# Mutating a nanobody against a DUF1844 domain-containing protein

The target is a DUF1844 domain-containing protein from a Poribacteria bacterium.

Target sequence: MDERKKGELPPVTFIGFVTTLANTAFAYMGGMEDTQTKKPVIDLNLARHTIDTLDMLKEKTKGNLTEDEERFLENVLFTLKMTFVRISTEQEKKEREDEDRGDIGHAHPKESTESA

Starting nanobody, numbered sequentially along the chain: QVQLVESGGGLVQAGGSLRLSCAASGSISNVFLEGWYRQAPGKQRELVATIFSNGSIDYADSVKGRFTISRDNAKNTVYLQMNSLKPEDTAVYYCRHIYTSGNKYYDYWGQGTQVTVSS

In silico complex, binder last:
């Protein structure tokens, strides 16, 4: 008997919780702008942490999810991990290209070896 | 029930532009993901661009800076503006819509629209 109109709160659901975590991870991979600075937010440590949280949930809920819950979590994890690899690879390529292009000038001060 | 109707595919010369549309019919209240995927002959289907429920947008590296995904909430329509097209963009493009209701999820795909980029 469903009496949705009697002030019932929205149900707390596993899919809803996973959605919240997924949105957080995407926001940290450049999917959202900082509302005050208007710059993309990229924090791969926080993104990885959020993805690891979802992996932990998958392990802790093994055998205890409905088919929909399991498929959704798998979809989310696959998408987040592919995005993470792509963003990480892009960041590493950019750093390597910057170092290669700048190695003839006064590039970023590296940990100088002259003190040894 | 949600039905996705795609349009805007076709043949275009390299360097050209196309705009794909994916109109959703039916009641959509808890959208998690709307996006575009593509599959070239002999390749696996790959992500092109997505919009998530919180407004976050993700692009595949191969299209970043050339393609723009957007949504018209009044029309329940998602667009993919494809600029500076290259022959490697040739594929069948699918829109995808994931929505949730309670503790269930629904994963809808469009029929696919062919995009062919010639030199």
């Amino acid at each position: 008997m469903d009496e949705r109109k009697k002030g019932e709160l929205p149900p707390v659901t596993f899919i809803g919780f996973v959605t919240t975590l997924a949105n957080t991870a995407f926001a940290y991979m450049g999917g959202m702008e900082d509302t005050q600075t208007k710059k993309p937010v990229i924090d791969l440590n926080l993104a990885r942490h959020t993805i690891d949280t979802l992996d932990m949930l998958k392990e802790k809920t093994k055998g205890n999810l409905t088919e929909d819950e399991e498929r959704f979590l798998e979809n989310v994890l696959f998408t987040l991990k592919m995005t993470f690899v792509r963003i990480s690879t892009e960041q590493e390529k950019k750093e390597r290209e910057d170092e290669d292009r700048g190695d003839i000038g006064h590039a970023h001060p590296k940990e100088s070896t002259e003190s040894a | 029930q949600v039905q996705l109707v795609e349009s805007g595919g076709g043949l275009v010369q390299a360097g050209g532009s196309l705009r794909l549309s994916c109109a959703a019919s039916g009641s959509i209240s808890n959208v998690f993901l709307e996006g575009w995927y593509r599959q070239a002959p002999g390749k696996q289907r790959e992500l092109v661009a997505t919009i998530f429920s919180n407004g976050s947008i993700d692009y595949a590296d191969s299209v970043k800076g050339r393609f723009t995904i957007s949504r018209d909430n009044a029309k329940n329509t998602v667009y993919l503006q494809m600029n500076s097209l290259k022959p490697e963009d040739t594929a069948v493009y699918y829109c995808r819509h994931i929505y949730t209701s309670g503790n269930k999820y629904y994963d809808y795909w469009g029929q696919g629209t062919q995009v062919t980029v010639s030199s």

All structures and binding effects described here are computed predictions, not measurements.

1. The first candidate, N54T + Y105E, underperforms the starting nanobody in silico. In the parent sequence, N54 in CDR2 hydrogen-bonds to the backbone of target N23, while Y105 in CDR3 rests against target D68, R71 and F72 and hydrogen-bonds to target N75. The candidate has no reliably predicted binding pose. Replacing an aromatic ring with a negative charge near target D68 may hurt, although either mutation could be responsible.

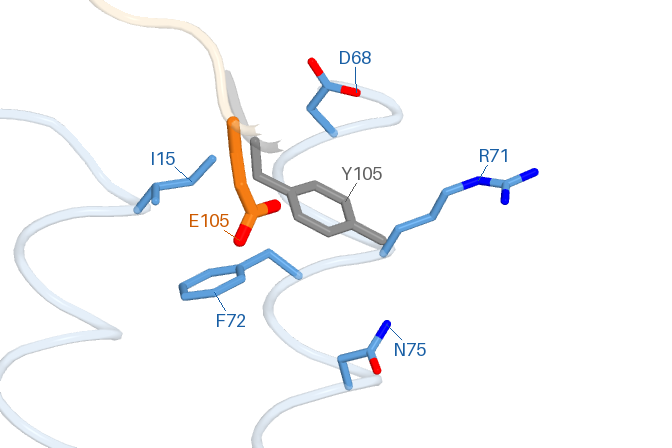
Y105E, overlaid on the parent's pose near target D68, R71, F72 and N75, with the old side chain gray, the new one orange and target residues blue. Each close-up shows one of several predicted models, with close polar atoms joined by dashes; the description keeps to bonds found in a majority of the models.

2. F32W + L33E + D58E is computed to be favorable and becomes the parent sequence. In CDR1, W32 keeps the phenylalanine's contacts with target A22, F72 and V76, trades target T19 for F26, and hydrogen-bonds to target N75. E33 only grazes the target, where leucine had no lasting contact. In CDR2, E58 retains the hydrogen bond to target T83 and the salt bridge to target R86, and now reaches target M82. Binder D107 also gains a salt bridge to target R71. Greater reach at positions 32 and 58 plausibly helps, but the effects cannot be separated.

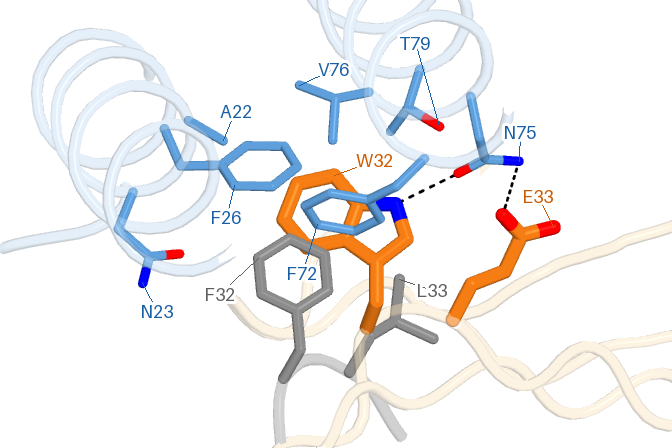
F32W and L33E beside target A22, F26, F72, N75, V76 and T79.

3. W32F + N103D is computed to be unfavorable, and the candidate cannot be placed on the target with confidence. In the parent, N103 in CDR3 hydrogen-bonds to target E69 and to the backbone of target F14 and I15. Aspartate has a similar shape but lacks the amide donor and would bring a negative charge close to target E69. The smaller ring at position 32 may add to the cost.

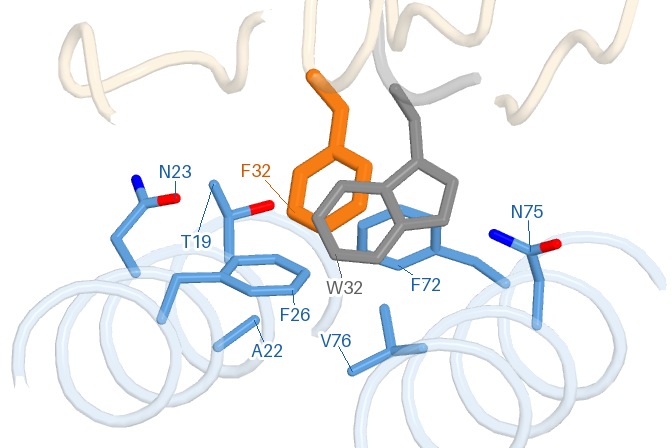
W32F among target T19, A22, F26, F72 and V76.

4. With N103Y + D107W, the nanobody underperforms by a wide margin in silico. No dependable pose emerges, so any explanation rests on the parent's contacts. Tyrosine is probably unable to reproduce the hydrogen bonds of the compact N103 amide, and a neutral tryptophan at CDR3 position 107 cannot form the salt bridge with target R71.

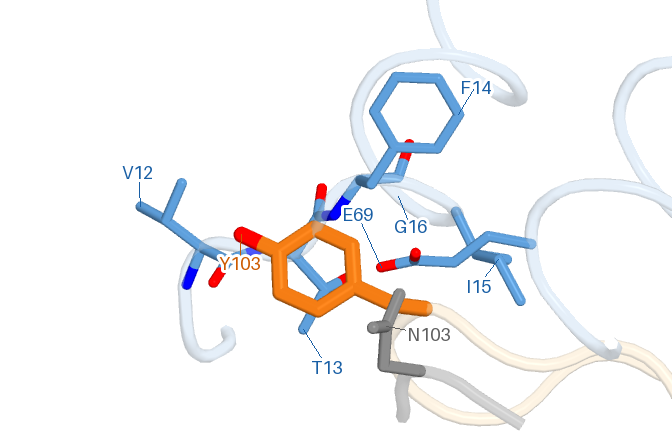
N103Y superimposed on the parent's pose, near target T13, F14, I15 and E69.

5. S53T + N103F is computed to be strongly unfavorable, and its placement is again uncertain. S53 in CDR2 only brushes target N23, so suspicion falls mainly on N103F, whose ring offers no conventional hydrogen-bonding group. An effect of threonine on the shape of CDR2 cannot be excluded.

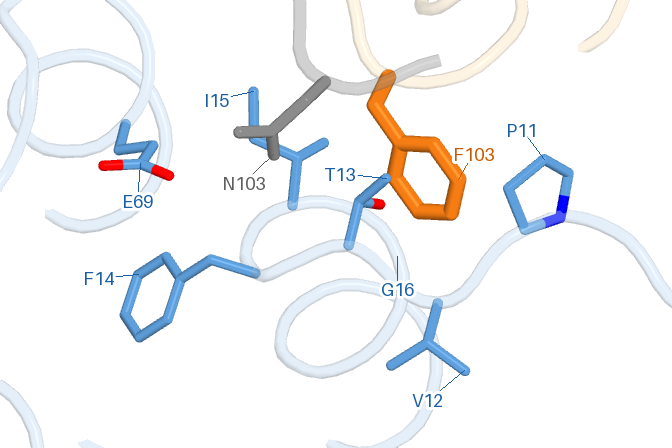
N103F laid onto the parent's pose beside target T13, F14, I15 and E69.

6. F52V + D107E greatly outperforms the parent sequence in silico, and both mutations are carried forward. In CDR2, valine keeps the phenylalanine's contact with target F26 but gives up target T79, while E107 has only a marginal contact with target R71 in place of the salt bridge. These local changes do not explain the gain. Elsewhere, binder E33 forms a hydrogen bond to target T79, W32 reaches target N23, and R96 replaces W32 as a hydrogen-bond partner of target N75. The interface may therefore settle into a better overall fit, though neither mutation can be credited alone.

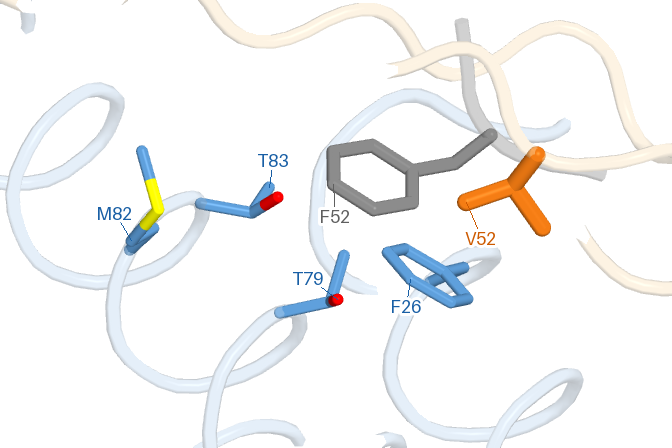
F52V with target F26, T79, M82 and T83.

7. The combination W32F + V52F + N103D is computed to be highly unfavorable. F32 lacks the tryptophan's contacts with target N23 and F26, while F52 regains target T79. D103 still lies against target T13 but loses the hydrogen bonds to target F14, I15 and E69, consistent with a need for the neutral amide. Binder E58 also loses its hydrogen bond to target T83, so the losses span all three CDRs.

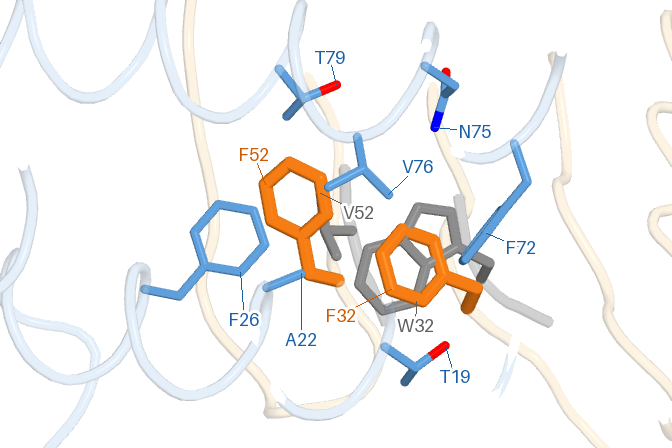
W32F and V52F near target T19, A22, F26, F72, V76 and T79.

8. N54Y + Y105H underperforms markedly in silico. Y54 exchanges a hydrogen bond to target N23 for broader packing across target N23, F26, A27 and G31. H105 gains hydrogen bonding to target D68 but loses the tyrosine's contact with target R71. Meanwhile, binder W32 parts from target N23, E33 loses its hydrogen bond to target T79, and I98 leaves target N75. New local contacts apparently fail to compensate for disturbing the rest of the interface.

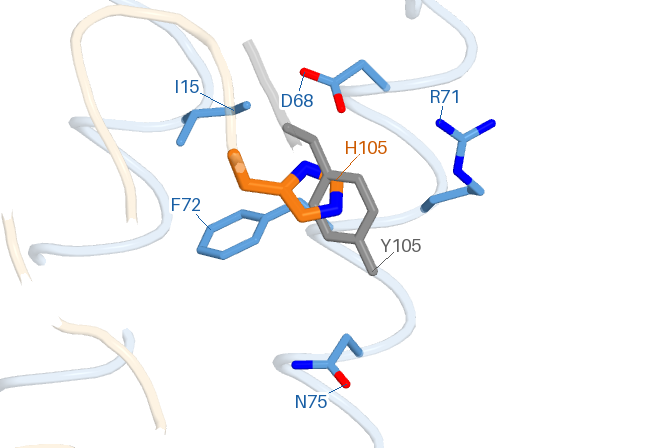
Y105H beside target D68, R71, F72 and N75.

9. G102S + K104H is computed to be roughly neutral, and the parent sequence is retained. Serine, like glycine, only skims target T13 and I15. H104 forms a hydrogen bond to target D68, which lysine hardly reached, and the backbone of binder Y105 bonds to the same residue. These additions in CDR3 bring no clear predicted benefit.

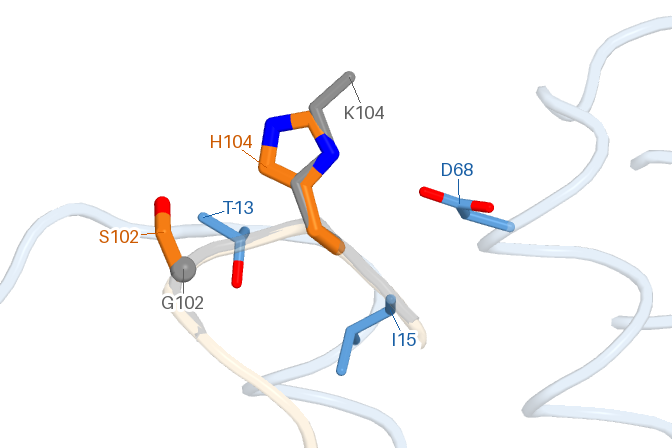
G102S and K104H with target T13, I15 and D68.

10. In silico, E58L + N103L underperforms severely and yields no trustworthy pose. Both mutations replace a polar group with hydrocarbon. Leucine might preserve some packing, but it cannot supply the bonds from E58 to target T83 and R86, or those from N103 to target F14, I15 and E69. Leaving these partners unsatisfied is a likely cause.

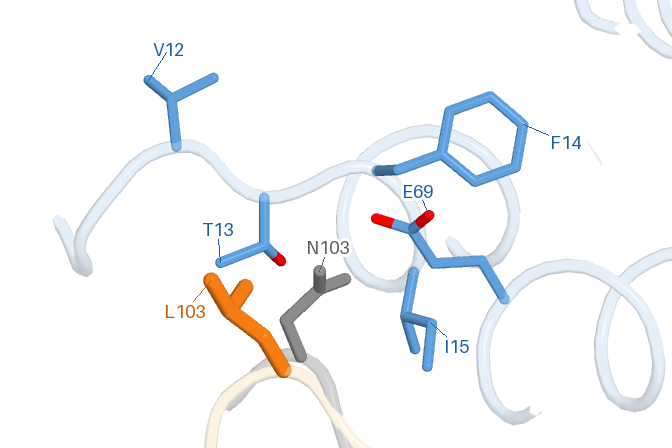
N103L overlaid on the parent's pose near target T13, F14, I15 and E69.

11. V52I + Y59V + N103D is computed to be unfavorable. I52 keeps target F26 and adds target T79, while V59 in CDR2 loses only a faint contact with target M82. D103 gives up the asparagine's hydrogen bonds and is left with glancing contacts, and binder W32 no longer packs against target N23. The resemblance to candidate 7 points toward N103D, without isolating it.

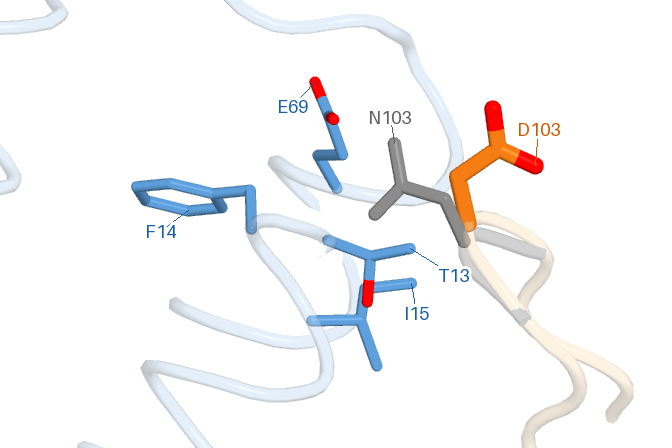
N103D beside target T13, F14, I15 and E69.

12. W32F + N103F substantially underperforms the parent sequence in silico. Its binding geometry is unresolved, but the likely costs are familiar. Phenylalanine at position 32 covered less of the target than tryptophan in candidate 7, and at position 103 it cannot reproduce the amide's hydrogen bonds.

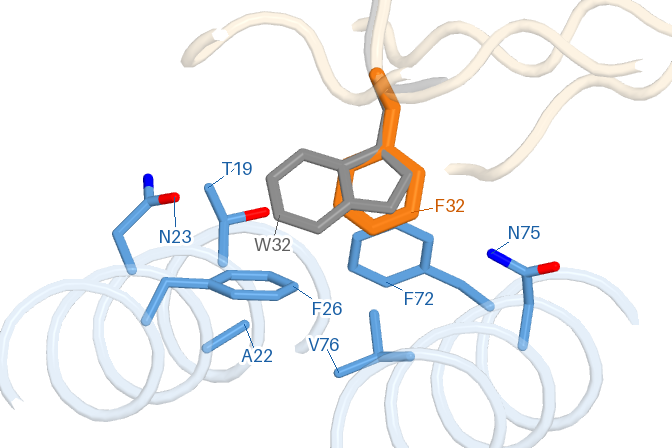
W32F superimposed on the parent's pose among target T19, A22, N23, F26, F72 and V76.

13. The pair E58Y + R96K is computed to be unfavorable. Y58 packs only against target M82, forfeiting the hydrogen bond to target T83 and the salt bridge to target R86. In CDR3, K96 loses the hydrogen bond to target N75, perhaps because lysine lacks arginine's reach and broad donor group. A new salt bridge between binder framework residue K64 and target E90 does not appear to offset these losses.

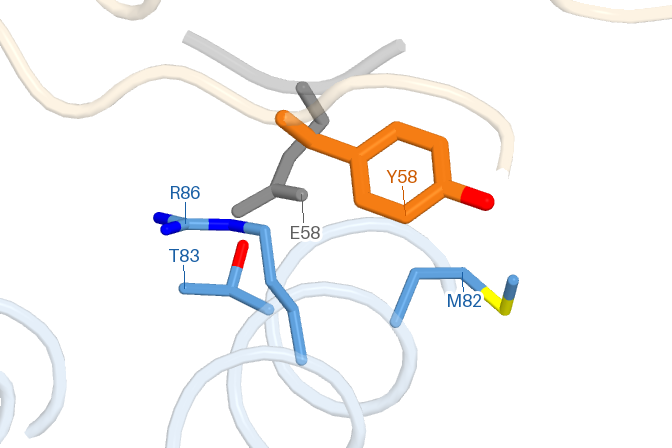
E58Y with target M82, T83 and R86.

14. R96E + N103D + Y105Q underperforms heavily in silico, with no convincing pose. The mutations remove the side chains that donate hydrogen bonds to target N75 and E69, along with the ring that lies against target F72. They also make CDR3 more negative, which probably suits the acidic stretch at target D68 and E69 poorly.

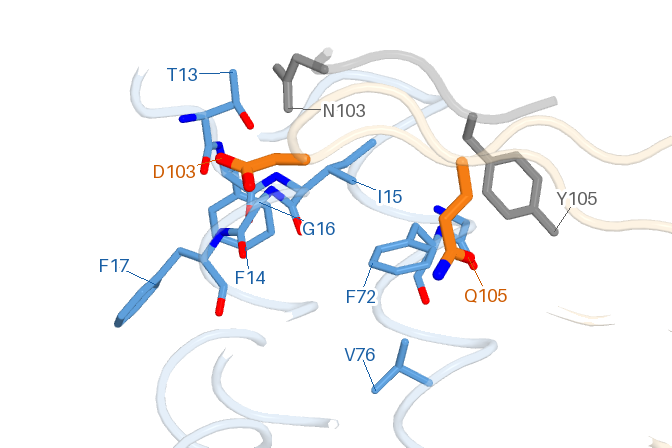
N103D and Y105Q laid onto the parent's pose near target T13, F14, I15, R71 and F72.

15. W32V + Y105F is computed to be very unfavorable, and the complex cannot be modelled reliably. Valine is probably too small to cover the surface under W32, formed by target T19, A22, N23, F26, F72 and V76. Y105F keeps the ring and removes only a hydroxyl, so W32V is the likelier cause, although this candidate does not separate them.

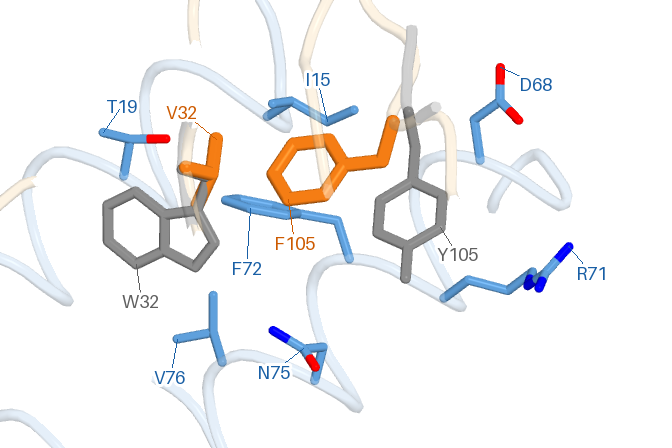
W32V and Y105F overlaid on the parent's pose beside target T19, D68, R71, F72 and V76.

16. N103S + Y105R underperforms sharply in silico and also lacks a well-defined pose. Serine is polar but may be too short to bridge target E69 and the backbone of target F14 and I15. Arginine at position 105 could in principle pair with target D68, but it removes the aromatic ring and brings a positive charge near target R71.

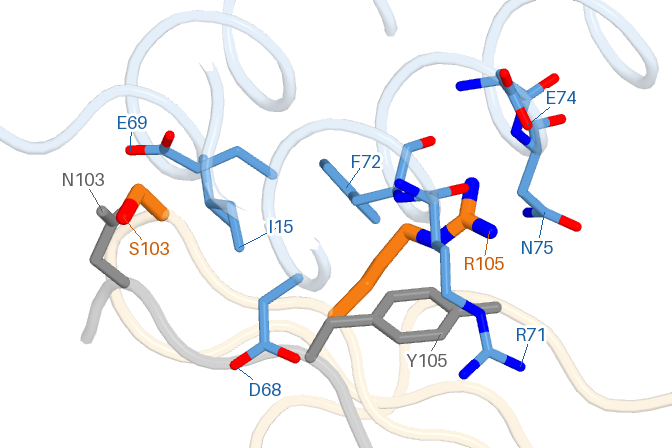
Y105R and N103S superimposed on the parent's pose near target I15, D68, E69, R71 and F72.

17. S56I + Y99G outperforms the parent sequence in silico, and both mutations are kept. In CDR2, I56 maintains the serine's contact with target F26 and extends to target G31, and its larger nonpolar side chain plausibly suits this aromatic patch. CDR3 position 99 makes no persistent target contact as either tyrosine or glycine, though neighboring I98 loses its packing against target N75. The contacts favor S56I as the explanation, but glycine could contribute by changing the loop's conformation.

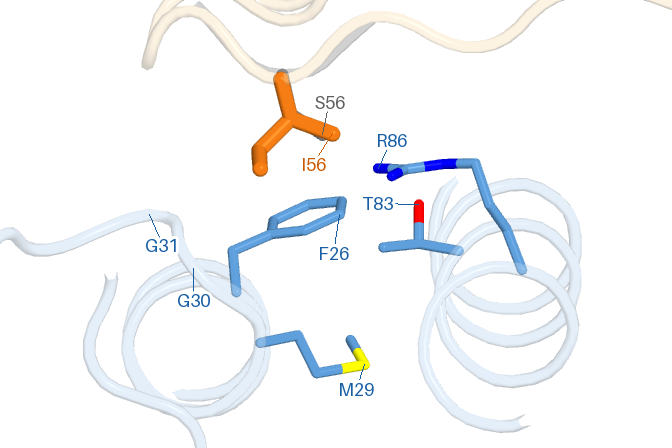
S56I beside target F26, M29, G30 and G31.

Candidate 17 is the best design overall and greatly outperforms the starting nanobody in silico. It carries F32W + L33E + F52V + S56I + D58E + Y99G + D107E, and its interface is predicted with confidence.

Final sequence: QVQLVESGGGLVQAGGSLRLSCAASGSISNVWEEGWYRQAPGKQRELVATIVSNGIIEYADSVKGRFTISRDNAKNTVYLQMNSLKPEDTAVYYCRHIGTSGNKYYEYWGQGTQVTVSS

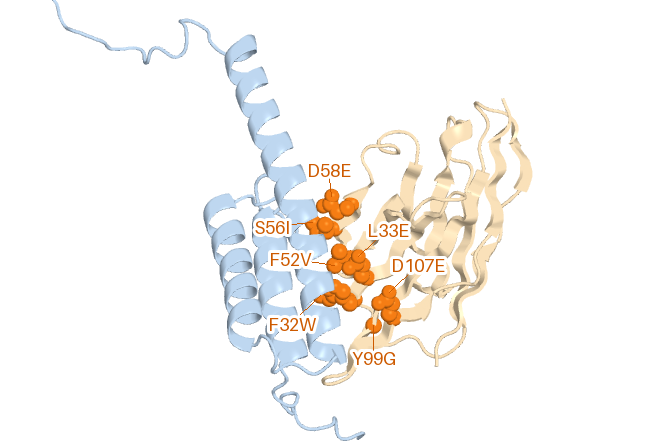
The whole final complex, with the target pale blue, the binder pale orange and the side chains that differ from the start as orange spheres.

The predictions favor a binder that covers the target's nonpolar helical surface around F26 and F72. Tryptophan at binder position 32 spans both residues, while valine at 52 and isoleucine at 56 join N54 against target F26. Tyrosine at 105 lies across target D68, R71 and F72. Binder T100 adds packing against target I15 and F72, and framework L47 meets target M82.

Around this packing, the predictions favor closely matched polar side chains. Asparagine at 103 links target E69 with the backbone of target F14 and I15, and every candidate that replaces it underperforms in silico. Glutamate at 58 engages target T83 and R86, glutamate at 33 hydrogen-bonds to target N75 and T79, and arginine at 96 also bonds to target N75. In the final model, glutamate at 107 forms a salt bridge with target R71.

The predictions argue against shrinking W32, replacing N103 or Y105, removing the carboxylate at 58, or adding negative charge near target D68 and E69. Extra hydrogen bonds to target D68 show no clear benefit. Because every candidate combines mutations, these preferences are inferences, strongest where the same pattern recurs in different combinations.